Mutational analysis of an antibody Fv against a fervidolysin-like prodomain protein

The target is the fervidolysin-like N-terminal prodomain domain-containing protein from the Parcubacteria group.

Target sequence, which may be one domain of the protein: MPTPNGWVSGDVIIFFKKNISEERIKTIISEFWLQIVSSPESPGGMYWLEVPPGTEQEWISRLNNLAEVDQAYPNKYLEEQ

Starting antibody Fv, with VH and VL each numbered sequentially: VH: EVQLQQSGPELVKPGASVKMSCKASGYTSTGYQYHWNKQSHGKSLEWIGYIIPLIDMTGYNHKFKGKATLTVDKSSSTAYMDVRTLTSEDSAVYYCGRGESDDFDYWGQGTTLTVSS VL: DVLMTQTPLSLPVSLGDQASISCRSSQTVLSKTGISLLEWYLQKPGQSPKLLIYKASNRASGVPDRFSGSGSGTDFTLKISRVEAEDLGVYYCFQGYFWPYTFGGGTKLEIK

Folding the sequences together gives this model.
């Protein structure tokens, strides 16, 4: 269900900096009151969060300013790989 | 034990603004979000918005955009809501809330706002 | 905005009765992980609301087991197996999936 921009509605993808523990990451995410759709099997991997539809850009912008976050971005059809 | 203490009742004239507070103490997490809700006398609750201190993010119910402004002072663990351009329709009890986990939530005691000419 | 419709608006009961309260959302509040982001609150007279049920069916800490929630997607039910005096008040459902988050209109549980 892509948006007009090719973004998957309600999806935010996050990579945390390598030195941030899984325990700290889960604590941070729990403070957002968001559902974790997928978490990585190994440290430094991808977290996929669900946000309220239509709020993706605000979440991405704010998450990218968090010191523990390496990069947050929209989920765009990256699946062909 | 988490407690949310809200500021006392307010009696104000139309056209004024009011700033009410919600002080958190005893919390186990420093970045959990604050929510604000309005309850007019004899009516249901309306969600006003939230503030997430960890990332300085606010979100507003469109019905309250421009009417309410949410801020937080992280050093004192105090959330604030400023309600401007008051009318009688703003008379209500205002609650702050903060969740610590799925099976716990904390609500302040409410701040009664009466807008009277 | 998602409309949360509660029925009945008023529910008179005798102590010891079973009570059943319905909440319907105008859109599904089911997350991508299969969780319905639906909560139930009780507001006793003169008090702040208190969480009873989260994620449609989970009792919050300290809530008696006579309270149970069920349903998924758009249709939800709160049941009280044996009503006690302390259960009287107004019950609200709440959806936390779509922004803005919205409450139902309330169901007043009262004696009679």
């Amino acid at each position: 269900m892509p948006t007009p921009n090719g973004w998957v509605s309600g999806d935010v993808i996050i990579f945390f900096k390598k030195n941030i523990s899984e325990e700290r990451i889960k604590t941070i995410i729990s403070e957002f009151w968001l559902q974790i759709v997928s978490s990585p099997e190994s440290p430094g991997g991808m977290y996929w969060l669900e946000v309220p539809p239509g709020t993706e850009q605000e979440w991405i912008s704010r998450l990218n300013n968090l010191a523990e976050v390496d990069q947050a971005y929209p989920n765009k059809y990256l699946e062909e790989q | 034990e988490v407690q949310l203490q809200q500021s006392g009742p307010e009696l104000v004239k139309p056209g004024a603004s009011v700033k009410m507070s919600c002080k958190a103490s005893g919390y186990t997490s420093t970045g959990y979000q604050y929510h604000w809700n309005k309850q007019s006398h004899g009516k249901s609750l309306e969600w006003i918005g939230y503030i997430i201190p960890l990332i300085d993010m606010t979100g507003y119910n469109h019905k309250f955009k421009g009417k309410a402004t949410l801020t937080v002072d992280k050093s004192s663990s105090t959330a604030y809501m400023d309600v401007r351009t008051l009318t009688s329709e703003d008379s209500a009890v205002y609650y702050c809330g903060r969740g610590e986990s799925d099976d716990f939530d904390y609500w302040g005691q409410g701040t009664t706002l009466t807008v009277s000419s | 905005d998602v409309l949360m419709t509660q029925t009945p608006l008023s529910l008179p009961v005798s102590l010891g009765d079973q009570a059943s309260i319905s909440c319907r959302s105008s859109q599904t509040v089911l997350s991508k992980t299969g969780i319905s982001l639906l909560e139930w609150y009780l507001q006793k007279p003169g008090q702040s609301p208190k969480l009873l049920i989260y994620k449609a069916s989970n009792r919050a800490s300290g809530v008696p087991d006579r309270f149970s929630g069920s349903g998924s997607g758009t249709d939800f039910t709160l049941k009280i197996s044996r009503v006690e005096a302390e259960d009287l008040g107004v019950y609200y459902c709440f959806q936390g999936y779509f922004w803005p988050y919205t409450f139902g209109g309330g169901t007043k549980l009262e004696i009679k």

All structures here are modelled, and every effect on binding is a prediction drawn from them rather than a measurement.

In round 1, VH G31N with VH Q33W is predicted to weaken binding relative to the starting design, which is retained. Originally, VH G31 grazes target E31, while VH Q33 hydrogen-bonds to the backbone of target F32 and rests against target W33. The variant cannot be placed reliably, so crowding by the larger side chains is only a possible explanation.

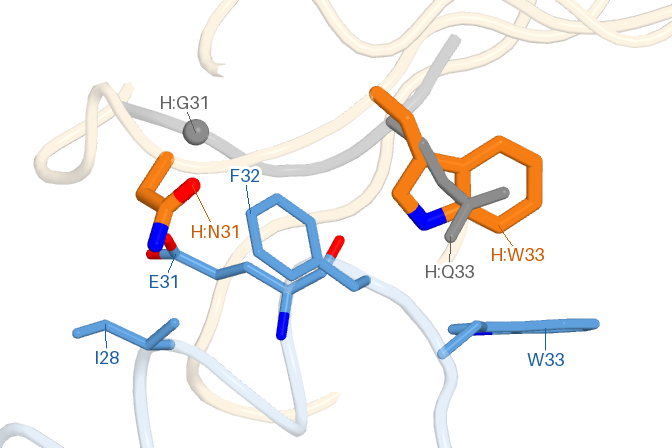
VH Q33W and G31N near target I28, E31, F32 and W33, with old side chains in gray, new ones in orange and target residues in blue. Throughout, dashed lines are the polar contacts of just the one model drawn; only those that persist from model to model count as bonds in the text.

Round 2 makes VH Q33N alone, which is predicted to strengthen binding. Asparagine keeps the amide but is one methylene shorter, and its hydrogen bond goes to the backbone of target E31 instead of F32, with packing on target W33 preserved. VH Y50 now meets target W33, VH D56 forms a salt bridge with target R62, and VH L54 trades target F32 for E31, which VH Y32 releases. The shorter amide may let the neighbouring loops settle more favourably. This becomes the best design so far.

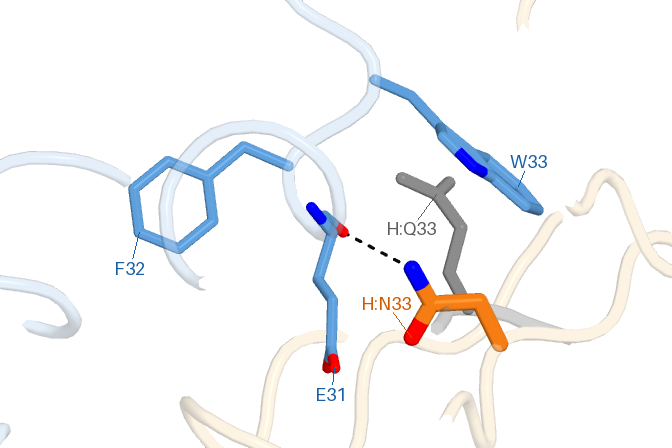
VH Q33N with target E31, F32 and W33.

Round 3 combines VH I55W and VL F98W, and binding is predicted to weaken sharply. VH I55 sits among target F32, W59, R62 and L66, a largely hydrophobic helical surface, while VL F98 lies against target P53. No dependable pose emerges for the variant, which is discarded. An indole may be too large at either site.

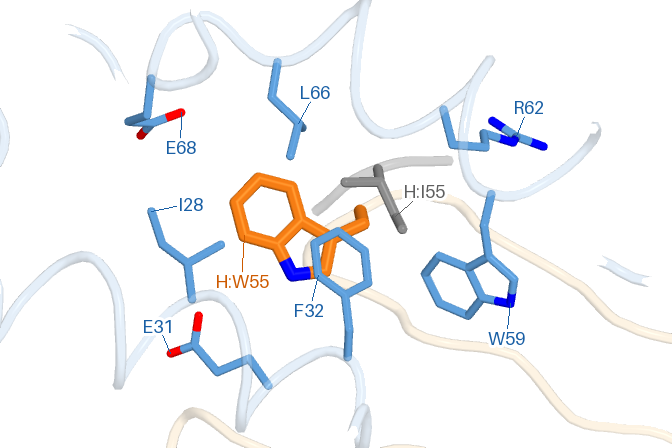
VH I55W among target I28, E31, F32, W59, R62, L66 and E68.

VL A60Y and VL Y97K, in round 4, are predicted to leave binding essentially unchanged. VL position 60 has no lasting contact with either side chain. VL Y97 hydrogen-bonds to and packs against target E50, whereas lysine only brushes target E50, P52 and P53, forming no salt bridge despite its complementary charge. The tyrosine's hydrogen bond therefore appears dispensable. Neither mutation is kept.

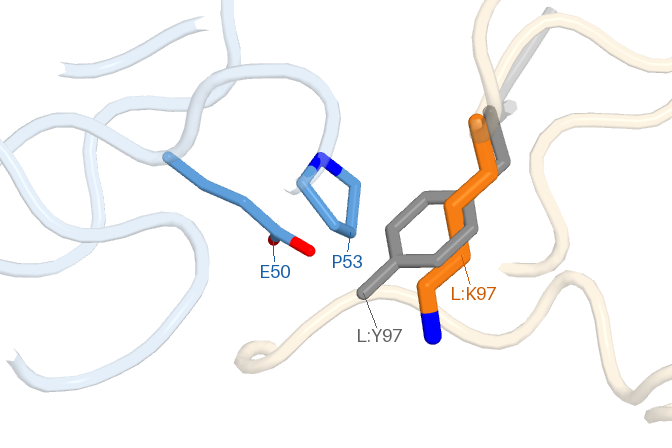
VL Y97K beside target E50 and P53.

Round 5 introduces VL G96Y, with no appreciable change in predicted binding. The glycine has no stable contact, while the tyrosine packs against target W33, as VL F94 and Y101 now also do. However, VH N33 loses its packing on that tryptophan and VH D56 its salt bridge to target R62. Gains and losses may cancel, and the round 2 design stays in place.

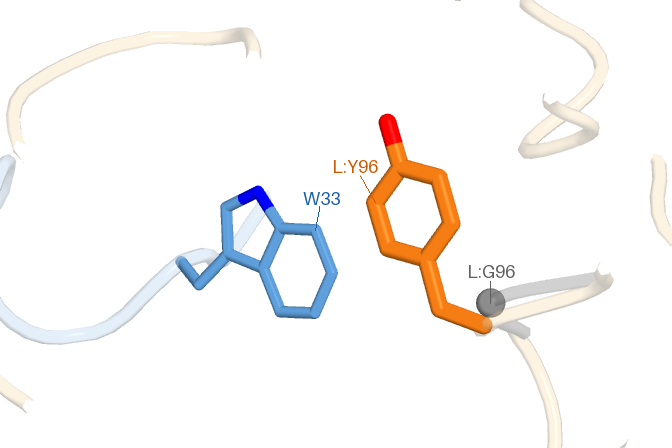
VL G96Y next to target W33.

In round 6, VH L54M and VL L37A are predicted to weaken binding greatly. VH L54 contacts target I28, E31 and L66, and VL L37 covers Q35 on a target strand. Methionine is more flexible than leucine and alanine much shorter, so either could loosen the fit, but the variant's pose is too uncertain to tell. Both are dropped.

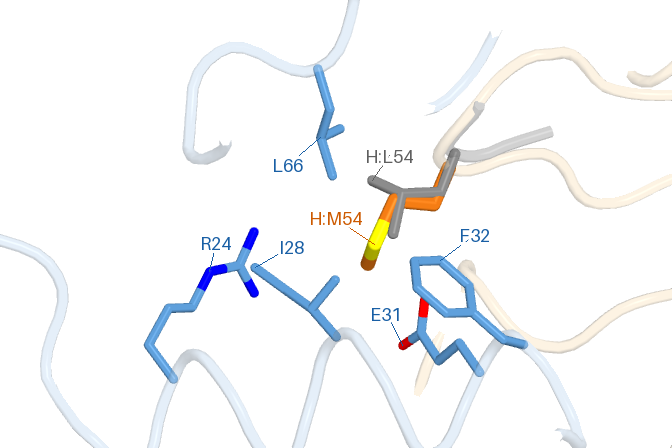
VH L54M with target R24, I28, E31, F32 and L66.

Round 7 pairs VL K32Q with VL W99H and is predicted to weaken binding. Glutamine preserves the lysine's contacts with target S9 and E50, but the salt bridge to target D11 becomes a neutral hydrogen bond. Histidine touches target P52 and T55 as the tryptophan does, with a smaller ring, and VH Y50 leaves target W33. The lost charge pairing is a plausible cause, although it is not tested separately. The pair is not retained.

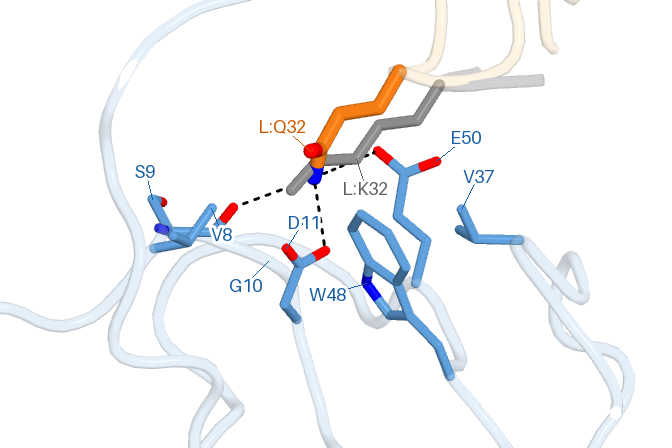
VL K32Q amid target V8, S9, G10, D11, V37, W48 and E50.

With VH I55F and VH G99I in round 8, binding is predicted to weaken severely. The first mutation puts a rigid ring where isoleucine fits against target F32, W59, R62 and L66. The second adds a branched side chain where glycine only just reaches target W33. Excess bulk at either position could be responsible, but there is no trustworthy pose to confirm it, and the variant is set aside.

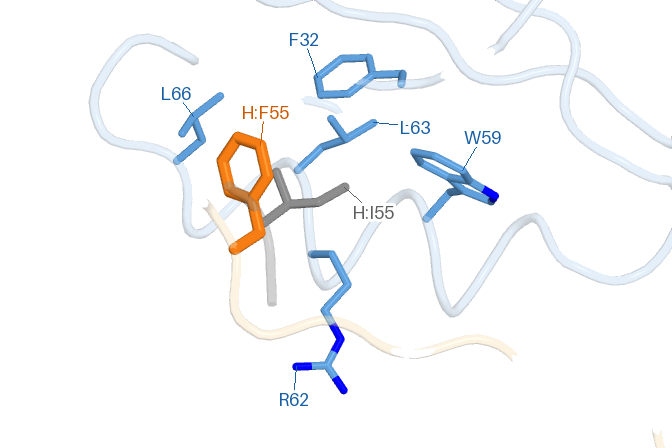
VH I55F, with the variant laid onto the earlier design's pose, near target F32, W59, R62, L63 and L66.

Round 9 tests VH G99P and VL F98L, which together are predicted to weaken binding. Proline turns the glycine's marginal contact with target W33 into packing, and the VH G31 backbone gains a hydrogen bond to target E31. The leucine, meanwhile, gives up the phenylalanine's contact with target P53. These mixed changes do not clearly explain the result, though proline may strain the CDR-H3 backbone. The round 2 design remains the best design so far.

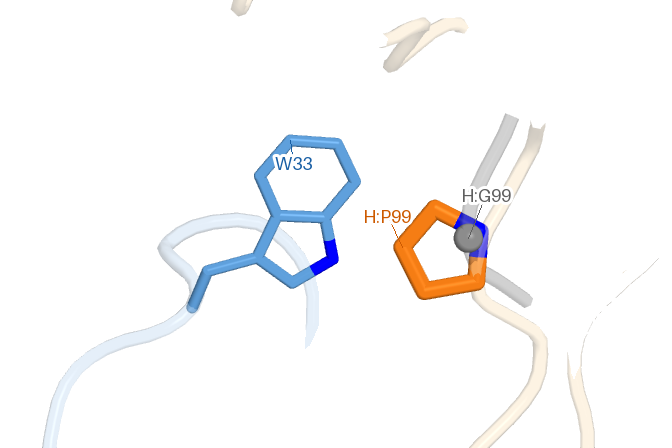
VH G99P beside target W33.

Round 10 combines VH G99V with VL G96Y, and binding is predicted to strengthen. Both new side chains pack against target W33, which the glycines scarcely engage, and VL F94 and Y101 join them as VH N33 and Y50 withdraw. The target's indole is thus held between CDR-H3 and CDR-L3. Because VL G96Y alone is neutral on the same background, the valine appears to supply the gain, perhaps by filling space beside the ring. Whether it needs the tyrosine is untested. Both mutations enter the best design so far.

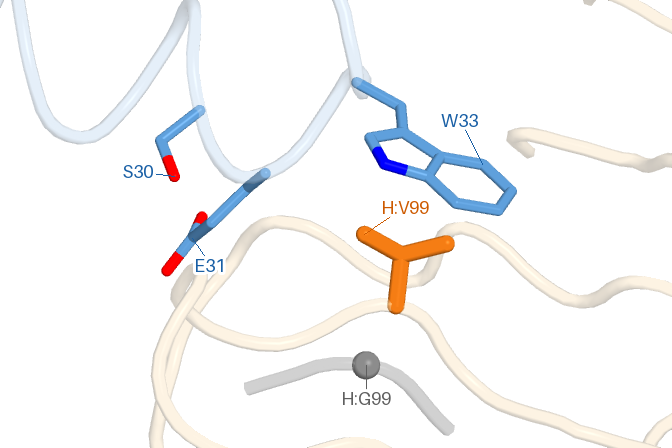
VH G99V with target S30, E31 and W33.

VL E39G and VL Y97R, in round 11, are predicted to weaken binding markedly. Glycine removes the glutamate's slight contact with target W33. Arginine replaces the tyrosine's hydrogen bond to target E50, and its packing on E50 and P53, with glancing contacts. Lysine is tolerated there in round 4, so suspicion falls on VL E39G, which may undermine the pocket around target W33, although the backgrounds differ. Neither mutation is carried forward.

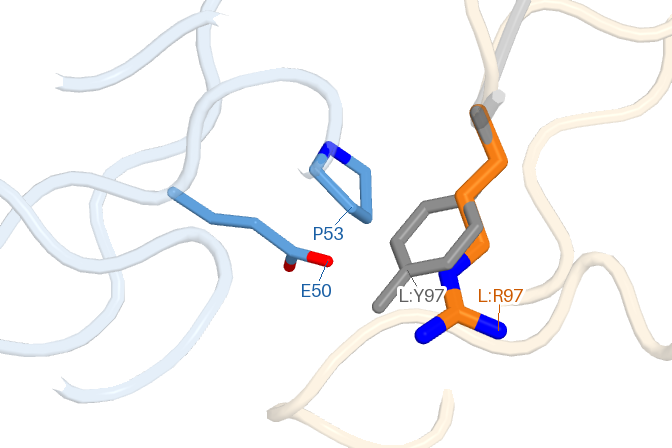
VL Y97R near target E50 and P53.

In round 12, VH N33D and VH I55R are predicted to weaken binding substantially. Aspartate lacks the asparagine's hydrogen-bond donor, and the bond to the target E31 backbone disappears. Arginine forms salt bridges with target E31 and E68 and still touches F32 and L66, but it loses the isoleucine's packing on target W59 and R62 and approaches the like-charged target R24. The pose shifts, separating VH I52 from target W59 and VH L54 from target L66. The new charge pairs apparently cannot repay these losses, and the variant is rejected.

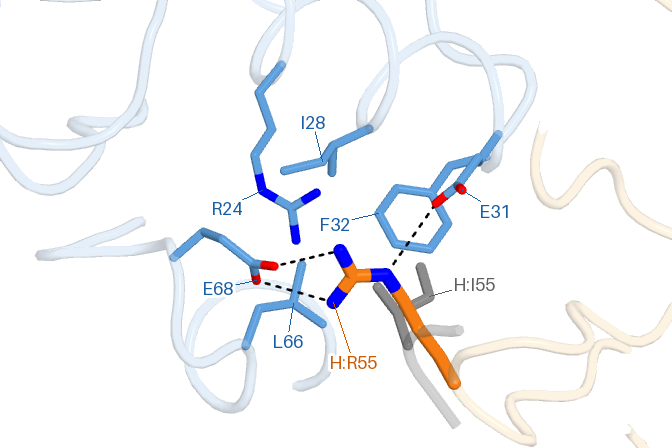
VH I55R, with the old binder laid onto the new pose, among target R24, I28, E31, F32, L66 and E68.

Round 13 makes VH D56W and VL Y96V, a combination predicted to weaken binding sharply. VH position 56 keeps its backbone hydrogen bond to target R62 but loses the salt bridge. The valine falls short of target W33, and VL F94 and Y101 lose that contact too. A charge pair and much of the aromatic enclosure thus vanish together, so their shares cannot be separated. The round 10 design stands.

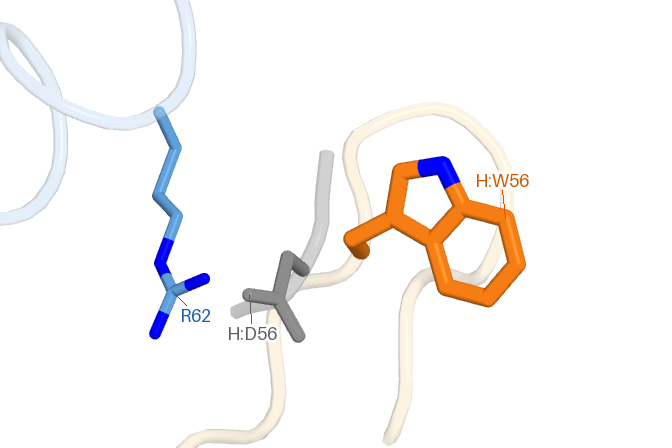
VH D56W next to target R62.

For VH G31V with VH N33E, in round 14, binding is predicted to weaken greatly. Valine packs against target I28, E31 and F32, and glutamate against target F32, but each position gives up its hydrogen bond to target E31. The added packing seems a poor substitute, and a new carboxylate near that acidic residue may also be unfavourable. Both mutations are discarded.

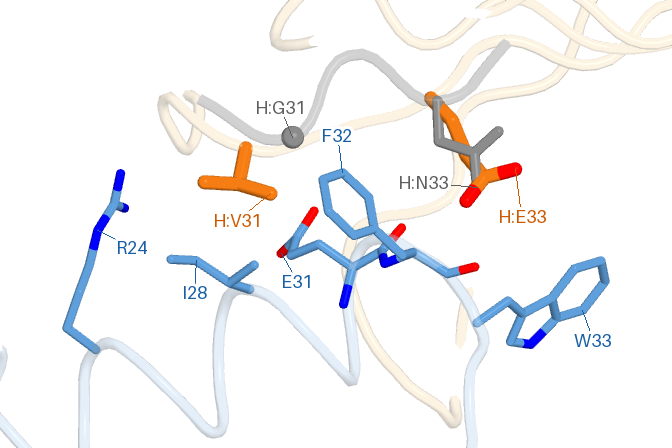
VH G31V and N33E with target R24, I28, E31, F32 and W33.

Round 15 introduces VH D103K and VL F98Q, which are predicted to strengthen binding. The lysine only grazes target W33, where the aspartate has no steady contact, and the glutamine exchanges packing on target P53 for light contact with P52 and P53. The gains lie nearby: VH R98 forms a salt bridge with target E31, and VH D102 packs against target S30 and makes a backbone hydrogen bond to target W33. VL Y97 meanwhile lets go of target E50. Reversing a charge in the acidic CDR-H3 may ease its approach to the target, but neither mutation is isolated. This is now the best design so far.

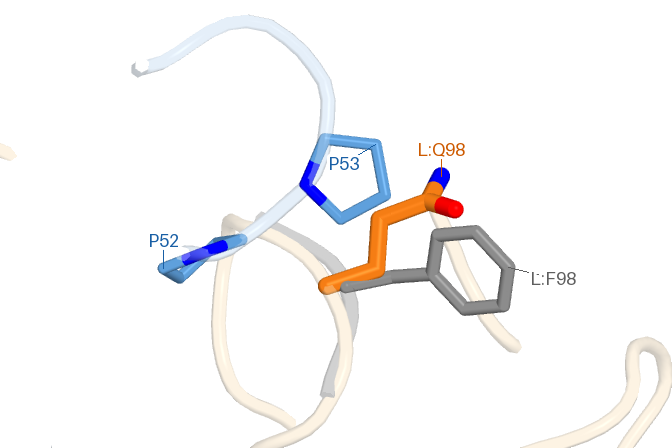
VL F98Q beside target P52 and P53.

In round 16, VH F104L is predicted to leave binding about the same. Leucine packs against target W33 as phenylalanine does, suggesting that an aliphatic side chain can stand in for the ring here. The mutation is not adopted.

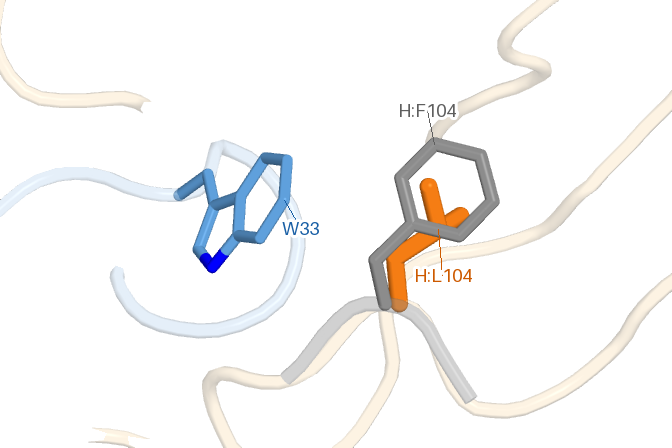
VH F104L near target W33.

The best design overall is that of round 15, carrying VH Q33N, G99V and D103K with VL G96Y and F98Q. Its interface is modelled with confidence, and together the mutations are predicted to strengthen binding greatly over the start.

Final design: VH: EVQLQQSGPELVKPGASVKMSCKASGYTSTGYNYHWNKQSHGKSLEWIGYIIPLIDMTGYNHKFKGKATLTVDKSSSTAYMDVRTLTSEDSAVYYCGRVESDKFDYWGQGTTLTVSS VL: DVLMTQTPLSLPVSLGDQASISCRSSQTVLSKTGISLLEWYLQKPGQSPKLLIYKASNRASGVPDRFSGSGSGTDFTLKISRVEAEDLGVYYCFQYYQWPYTFGGGTKLEIK

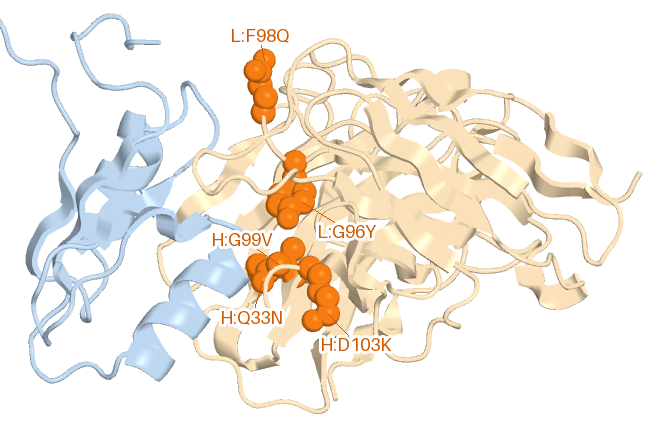
The whole final complex, with the target in pale blue, the binder in pale orange and side chains that differ from the start as orange spheres.

The predictions favour a binder that encloses target W33 from both chains, with a compact valine at VH 99, a tyrosine at VL 96, and support from VH H35 and VL E39, F94 and Y101. VH 104 accepts phenylalanine or leucine. Target E31 is best served by a short amide at VH 33 that bonds to its backbone, and by a CDR-H3 that brings VH R98 to its carboxylate. The surface formed by target F32, W59, R62 and L66 suits the nonaromatic hydrophobic residues VH I52, L54, I55 and M57, with VH D56 beside target R62. In VL, the models favour keeping K32 paired with target D11, L37 against target Q35 and W99 against target P52 and T55, whereas VL 97 and 98 allow some polar replacements.

The changes to avoid, mostly inferred from paired mutations, are aromatic or charged residues at VH 55, bulky or acidic ones at VH 33, and truncation of VL 37 or 39. Variants with proline or isoleucine at VH 99 also fare poorly. Across this interface, the predictions favour added packing when it preserves the hydrogen bonding to target E31 and the hydrophobic fit of CDR-H2.